An arginine stands between an aspartate and a glutamine on a β-strand of the target, an ABM domain-containing protein from Actinomycetes. This strand and the neighboring helices made up the site considered here for a nanobody (VHH) binder. All structures and effects on binding were computed, and none was measured.

Target sequence: MSYVLRAEWTIGEGHTDTVLKALAELGPLSRREPGNKIYQPYQAPDRPDVIHIFEVYEDESAFQAHIDSDHYQRLVIGTVAPLLVDRQRAVFHTLDL

Starting nanobody: QVQLVESGGGLVQAGGSLTLSCVASGRTSNIGVVGWFRQAPGKEREFVAAIRVSDGKTNYADSVKGRFTISRDDAKNTVYLQMNSLKPEETAVYYCAADLMPVRVNRVDDYDYWGQGTQVTVSS

The two are predicted to dock like this:
Amino acid sequence: MSYVLRAEWTIGEGHTDTVLKALAELGPLSRREPGNKIYQPYQAPDRPDVIHIFEVYEDESAFQAHIDSDHYQRLVIGTVAPLLVDRQRAVFHTLDL
Amino acid sequence: QVQLVESGGGLVQAGGSLTLSCVASGRTSNIGVVGWFRQAPGKEREFVAAIRVSDGKTNYADSVKGRFTISRDDAKNTVYLQMNSLKPEETAVYYCAADLMPVRVNRVDDYDYWGQGTQVTVSS
Repeated sequence: MSYVLRAEWTIGEGHTDTVLKALAELGPLSRREPGNKIYQPYQAPDRPDVIHIFEVYEDESAFQAHIDSDHYQRLVIGTVAPLLVDRQRAVFHTLDL
Repeated sequence: QVQLVESGGGLVQAGGSLTLSCVASGRTSNIGVVGWFRQAPGKEREFVAAIRVSDGKTNYADSVKGRFTISRDDAKNTVYLQMNSLKPEETAVYYCAADLMPVRVNRVDDYDYWGQGTQVTVSS
């Protein structure tokens, strides 16, 4: 069983390029975490101001390590969070199929 | 990077009062909101109250409004939940939680750090 996160960030007017630049650094760093299996931002073509992130971790402690990481604190909390007008996050588990 | 420790739980008679404390330590400068949640046996964790660190704005679940007060002592990195006029159905484990990206305050999944919980038992 793996720990799945679906995140959604709604970006404030004029800040999309800044958030995308932060994600360009954050993505590779997140994928290098020992417990990360997937870290994939994506967006709909008609809503470039809404970013979705599909994340898979080995377990909850691996996700906690992601939140505790220097790159999360610097890029997500320090750069992205002030630029958002909304965010949603949901937790799922993988099925053994 | 953030540790939350609750205290102040215990046994109290219906109609009584209790104050819970949540002490934050570690990398606390990035905490945007501190919230209280509770979980009764066999039920899902539910929102009780939250306080925004930047301006002290509070939010309460409708079921506790007027009876519970959340407050913060900035110097001690401590959040308090004053619970008055307690009811037996408020028996639960009470959890402190911290949200680093505070847009909404009442969603369990949005909180990044959680304490271990403190038991509150309200006897009739």

Residues are numbered sequentially along each chain, not by an antibody scheme. Each trial mutated the best design so far and was compared with it, and only improvements were carried forward. The starting nanobody could not be placed on the target with confidence.

## Trial 1: V103→L

V103→L, in the binder's CDR3 loop, was predicted to weaken binding. Leucine lengthened the side chain by one carbon, but neither version had a reliable binding mode, so no contact could account for the difference.

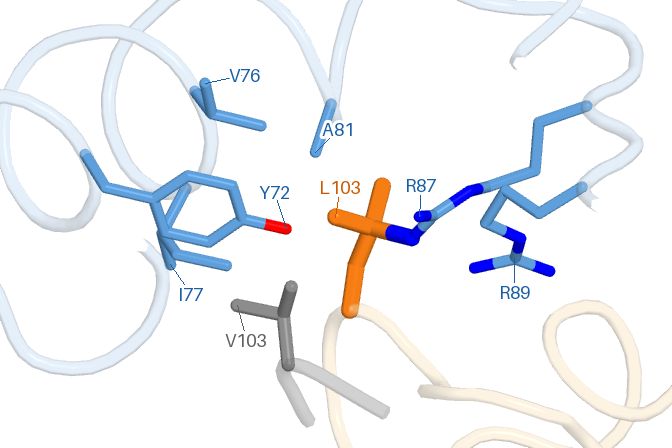
V103→L near target I77, A81 and R87, with the old binder laid onto the new pose (old side chain gray, new orange, target residues blue). Dashes in these pictures mark polar contacts in a single prediction; a bond that most other predictions lack is treated as absent in the text.

## Trial 2: N30→G, V103→N, D109→N

Combining N30→G in CDR1 with V103→N and D109→N in CDR3 was expected to hurt. The set removed a side chain, made a hydrophobic position polar and neutralized a charge. The binder's placement remained uncertain, leaving the result unexplained.

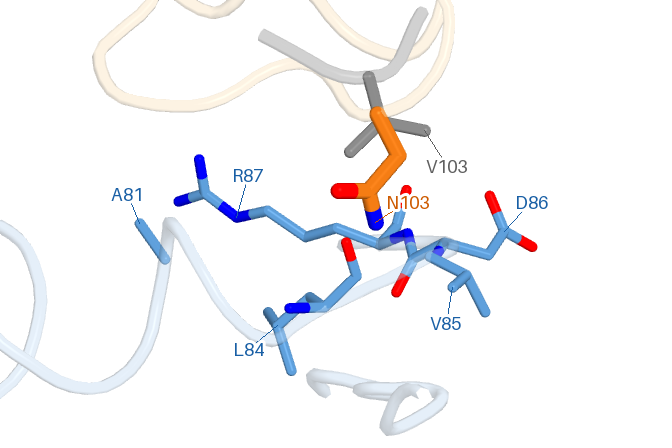
V103→N beside target A81 and L84 to R87.

## Trial 3: G32→A, M101→F, D110→L

With G32→A in CDR1 and M101→F and D110→L in CDR3, the nanobody was predicted to bind far more tightly. A well-defined complex appeared. F101 lay against target V76, I77, A81, L84 and R87, a largely hydrophobic patch suited to an aromatic ring. L110 formed a backbone hydrogen bond to target R87 and rested against R87 and R89, whose long side chains offer nonpolar surface as well as charge. A32 made no lasting contact. The trial could not divide the credit, and all three mutations were carried forward.

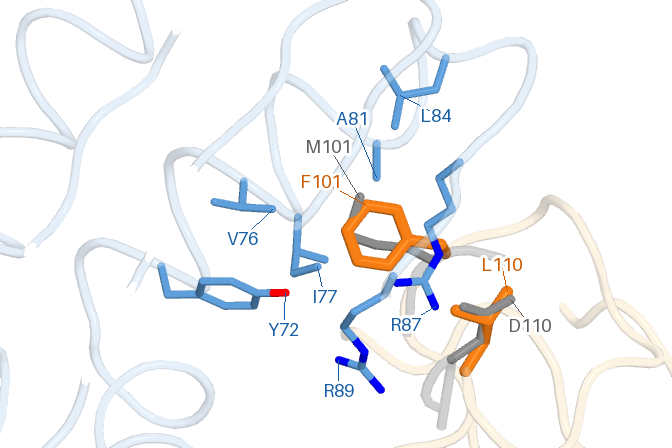
M101→F and D110→L with target V76, I77, A81, L84, R87 and R89.

## Trial 4: V103→Y

V103→Y left predicted binding about the same. Valine had touched target D86 and R87, whereas tyrosine lay along L84, V85 and D86 and hydrogen-bonded to the backbone of A81 and L84. Meanwhile, binder P102 lost contact with target A81, and binder R107 lost its hydrogen bond to target Q88. Gains and losses may have canceled, and valine was kept.

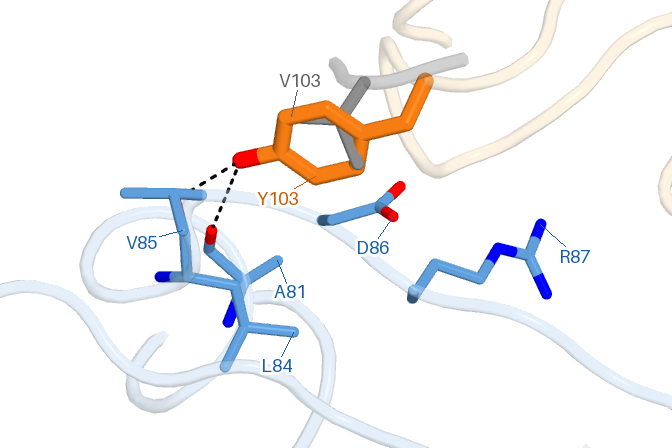
V103→Y beside target A81 and L84 to R87.

## Trial 5: F101→M

The reversion F101→M was predicted to destabilize the complex. Methionine still reached target V76, I77, A81 and R87 but missed L84, and binder P102 again parted from target A81. A slender, flexible chain probably filled the patch less well than a ring.

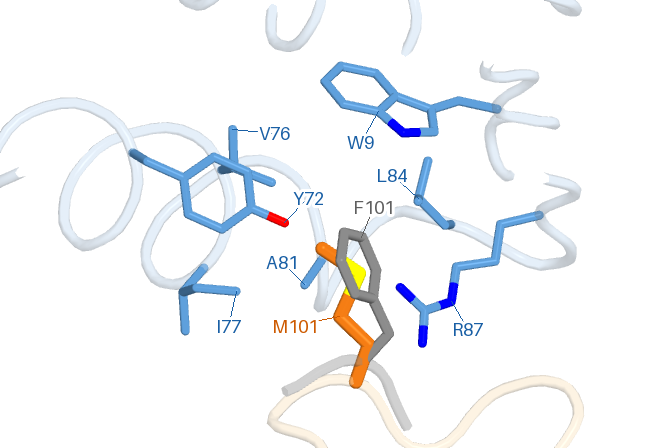
F101→M among target V76, I77, A81, L84 and R87.

## Trial 6: F101→E

F101→E was expected to hurt severely. The phenylalanine had bridged the target's helical patch and R87, and with glutamate there the binder could no longer be placed reliably. Putting a carboxylate among hydrophobic residues was probably too costly, even with an arginine nearby.

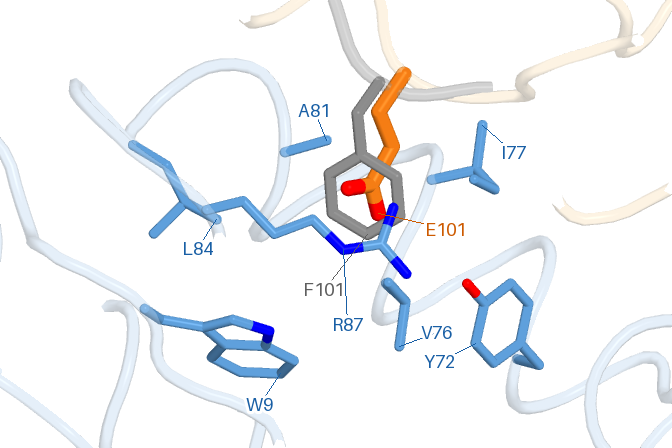
F101→E among target V76, I77, A81, L84 and R87.

## Trial 7: L100→I, R107→Y, D109→L

A variant carrying L100→I, R107→Y and D109→L in CDR3 was predicted to bind much more weakly. Previously, L100 had touched target I77, R107 had hydrogen-bonded to target Q88, and D109 had made a backbone hydrogen bond to target R89. No dependable model of the complex remained, so the loss could not be traced to one mutation.

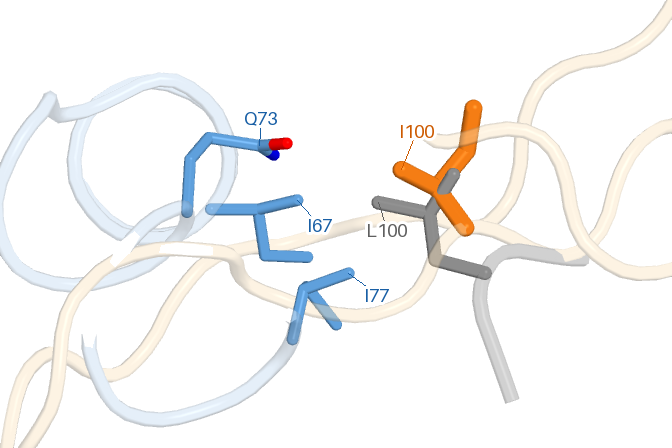
L100→I near target I67, Q73 and I77, with the variant laid onto the earlier design's pose.

## Trial 8: Y111→V

Predicted binding weakened with Y111→V in CDR3. Tyrosine had only grazed target R89, while valine made a backbone hydrogen bond to it, and binder L110 gained contact with target Q88. Binder D112, however, lost contact with target I67. These changes did not clearly explain the outcome, though the tyrosine may have supported the loop's shape.

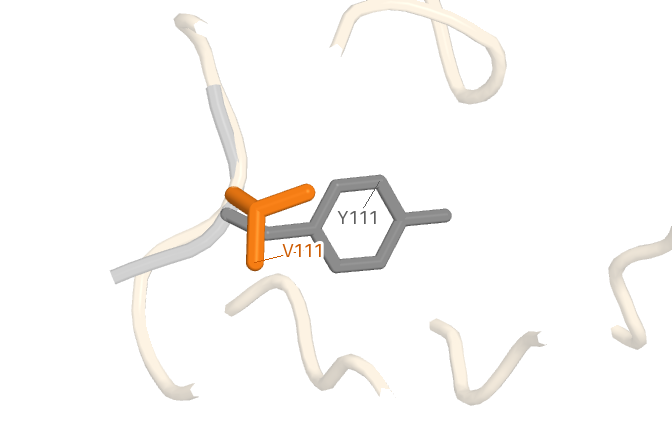
Y111→V, with no target residue close enough to be drawn.

## Trial 9: F101→W, V103→L, L110→E

Together, F101→W, V103→L and L110→E were predicted to destabilize the complex greatly. Tryptophan kept the phenylalanine's partners and added target W9, while L103 touched target D86 but no longer R87. E110 kept the backbone hydrogen bond to target R87 but traded nonpolar contact with R87 and R89 for a salt bridge to R87.

Elsewhere, binder R27 gained a hydrogen bond to the target D68 backbone, while binder P102 and R107 lost target A81 and Q88, respectively. The new interactions apparently did not make up for the losses, although no single mutation could be blamed.

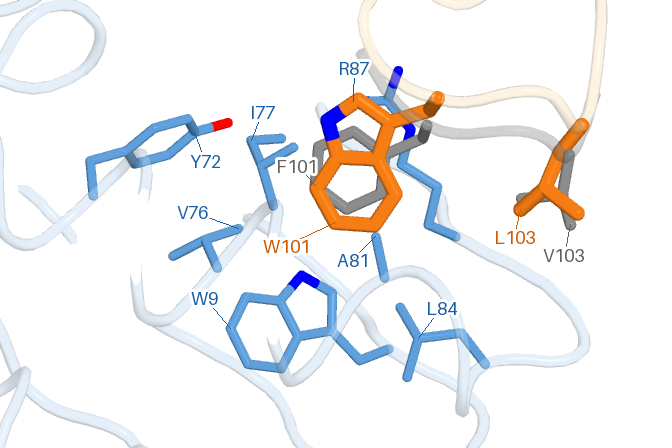
F101→W and V103→L with target W9, V76, I77, A81, L84 and R87.

## Trial 10: D112→E

Lengthening a CDR3 acid by D112→E was expected to hurt. Both residues formed a salt bridge with target R89, but only aspartate also touched target I67. The shorter side chain seemed to fit better between helix and strand.

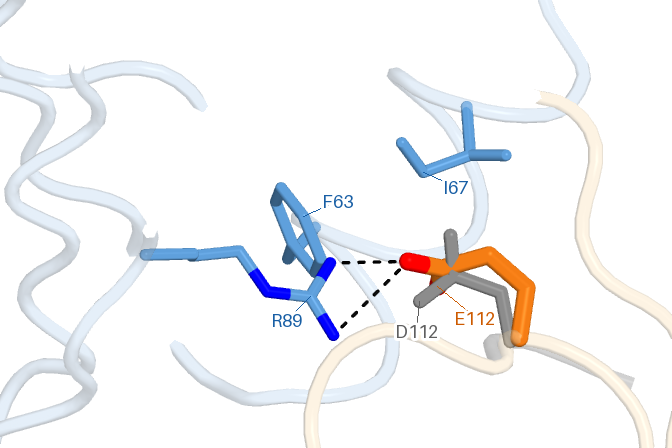
D112→E near target F63, I67 and R89.

## Trial 11: D109→E

D109→E was predicted to stabilize the complex. Both acids made the same backbone hydrogen bond to target R89, so the contacts did not explain the gain. Glutamate was carried forward.

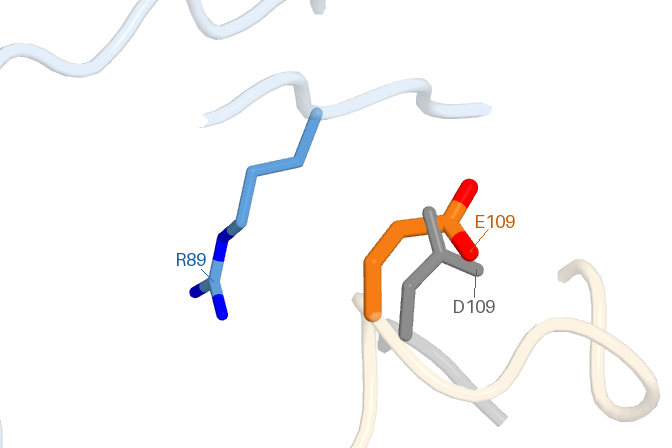
D109→E beside target R89.

## Trial 12: N30→D, R107→I, Y113→P

Much weaker binding was predicted for N30→D, R107→I and Y113→P together. N30 had hydrogen-bonded to target Q73 and touched I77, and Y113 in CDR3 had hydrogen-bonded to target D68. R107 had no persistent contact by this stage. The variant had no well-defined placement. Proline cannot donate a hydrogen bond and restricts the backbone, but its effect was not isolated.

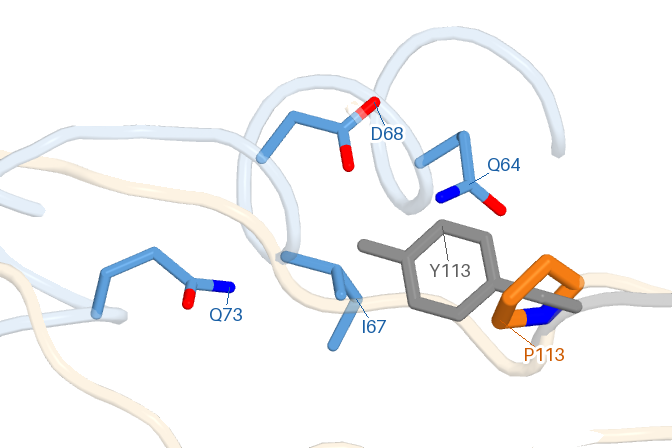
Y113→P near target Q64, I67, D68 and Q73, with the variant laid onto the earlier design's pose.

## Trial 13: F101→W, D112→E, Y113→N

The combination of F101→W, D112→E and Y113→N was expected to hurt badly. It altered the binder's links to the target's hydrophobic patch, to I67 and R89, and to D68 all at once, and the complex could no longer be modeled with confidence. D112→E had been unfavorable alone, but the shares of the other two were unknown.

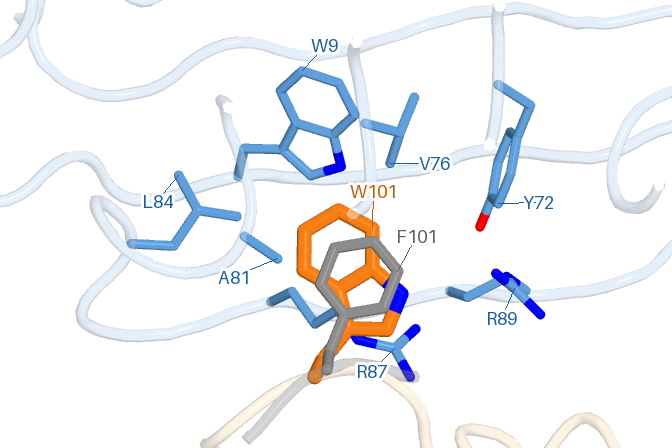
F101→W among target W9, Y72, V76, A81, L84 and R87.

## Trial 14: V103→F

With V103→F, the nanobody was predicted to bind more tightly. Phenylalanine kept the valine's contacts, now with target V85, D86 and R87, and extended them to L84. Binder Q1, in the framework, gained a hydrogen bond to the target D68 backbone, while binder P102 lost target A81. Broader coverage of the strand may explain the gain, since the tyrosine of trial 4 had reached L84 but given up R87. Phenylalanine was carried forward.

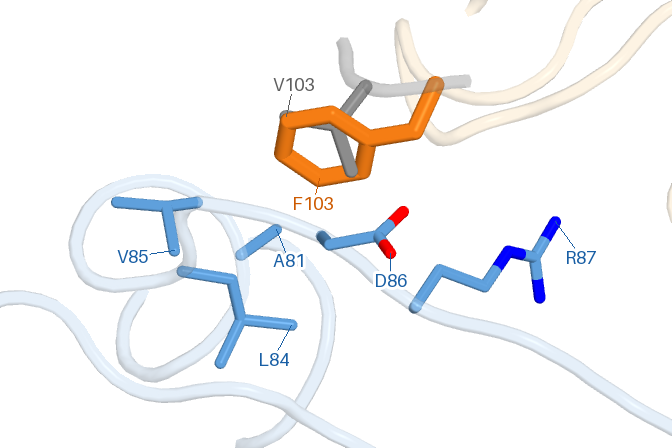
V103→F beside target A81 and L84 to R87.

## Trial 15: F103→L, R104→K, R107→V

Changing CDR3 by F103→L, R104→K and R107→V was predicted to weaken binding greatly. L103 held target L84 and D86 but lost V85 and R87. K104 preserved the arginine's salt bridge to target D86 and hydrogen bond to the R87 backbone, but not its close fit against D86 and Q88. V107 gave up a faint contact with target Q88, which binder L110 also lost. Keeping the charge was apparently insufficient when the covered surface shrank.

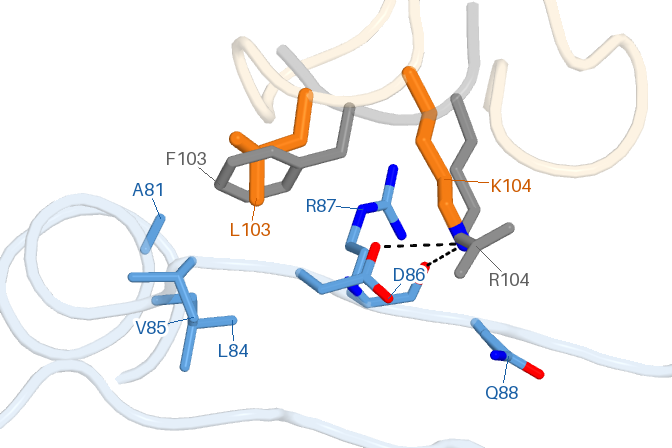
F103→L and R104→K along target L84 to Q88.

## Trial 16: L110→I

L110→I was predicted to destabilize the complex severely. The backbone hydrogen bond to target R87 survived, but the side-chain contacts with R87, Q88 and R89 all disappeared. Isoleucine is about as hydrophobic as leucine but branches closer to the backbone, which suggested that shape mattered here.

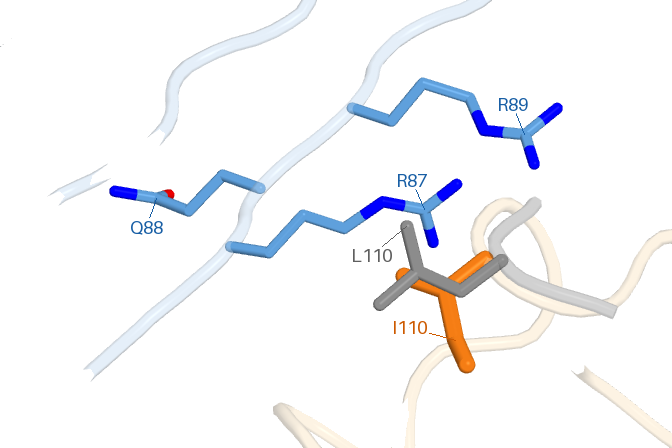
L110→I beside target R87, Q88 and R89.

## Trial 17: R104→S

A large drop in predicted binding followed R104→S. Arginine had formed a salt bridge with target D86, hydrogen-bonded to the R87 backbone and lain against D86 and Q88. Serine, short and uncharged, kept none of these. Binder R107 picked up a hydrogen bond to the target R87 backbone, but binder Q1 and E109 lost theirs to target D68 and R89. R104 thus appeared to anchor the loop.

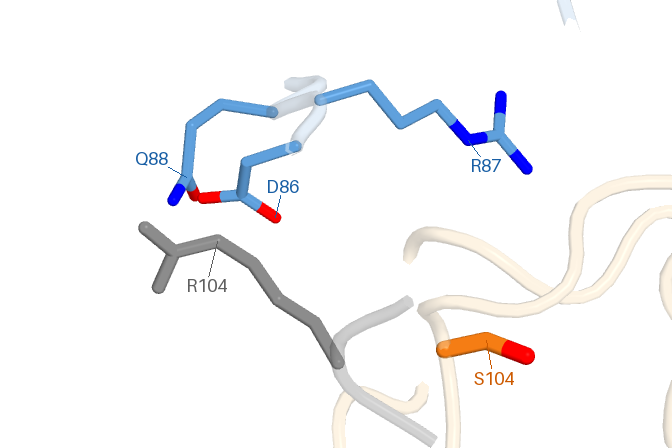
R104→S beside target D86, R87 and Q88.

## Trial 18: D112→I

D112→I was expected to hurt. Isoleucine could not form the aspartate's salt bridge with target R89 and only brushed Q64, I67 and R89. Binder L110 also lost its hydrogen bond to target R87 and its contacts with R87 and Q88. A new hydrogen bond from binder R27 to the target D68 backbone seemingly did not compensate.

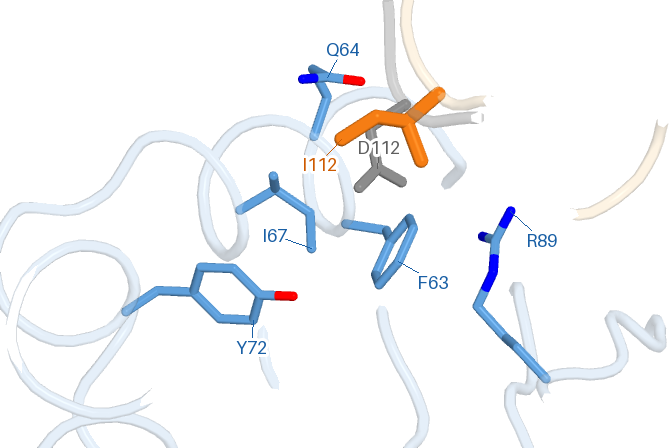
D112→I among target F63, Q64, I67, Y72 and R89.

## Trial 19: L100→I, R107→F, L110→Y

The nanobody bearing L100→I, R107→F and L110→Y was predicted to bind far more weakly. I100 added target Y72 to its contact with I77, while F107 lost the arginine's slight contact with target Q88. Y110 lay against target R87 and Q88 and hydrogen-bonded to the R89 backbone, but lacked the leucine's backbone bond to R87 and nonpolar contact with R89. Binder F101 lost target I77, and binder Y113 lost its bond to target D68. The mutations may have jointly shifted the loop.

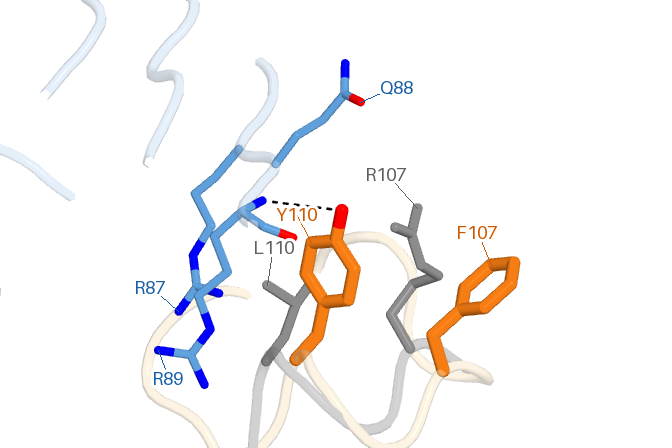
L110→Y and R107→F near target R87, Q88 and R89.

## Final design

The best design overall came from trial 14 and carried G32→A, M101→F, V103→F, D109→E and D110→L. It had a confidently modeled interface and was predicted to bind far more tightly than the starting nanobody.

Final nanobody: QVQLVESGGGLVQAGGSLTLSCVASGRTSNIAVVGWFRQAPGKEREFVAAIRVSDGKTNYADSVKGRFTISRDDAKNTVYLQMNSLKPEETAVYYCAADLFPFRVNRVELYDYWGQGTQVTVSS

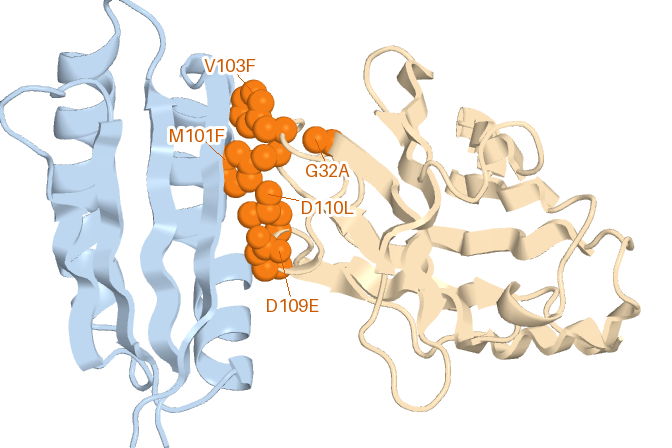
The whole final complex, with the target pale blue, the binder pale orange and side chains that differ from the start as orange spheres.

The predictions favored a CDR3 that covered both the target's hydrophobic patch (V76, I77, A81 and L84) and its strand from V85 to R89. Phenylalanine was preferred at binder position 101 for the patch and at 103 for the strand, with leucine at 110 lying against target R87 to R89.

Complementary charges surrounded this core. The favored binder residues were arginine at 104 for target D86, aspartate at 112 for target R89, and glutamate rather than aspartate at 109. Binder D99 paired with target R87 but was never varied. At the edges, binder Q1 and Y113 met target D68, N30 met Q73 and I77, and L100 met I77, though none was tested alone.

The predictions argued against an acid or methionine at binder position 101, a small polar residue at 104, isoleucine at 110, valine at 111, and a longer acid or isoleucine at 112. At this site, preserving a side chain's charge or hydrophobicity was often not enough, because its length and shape also had to fit.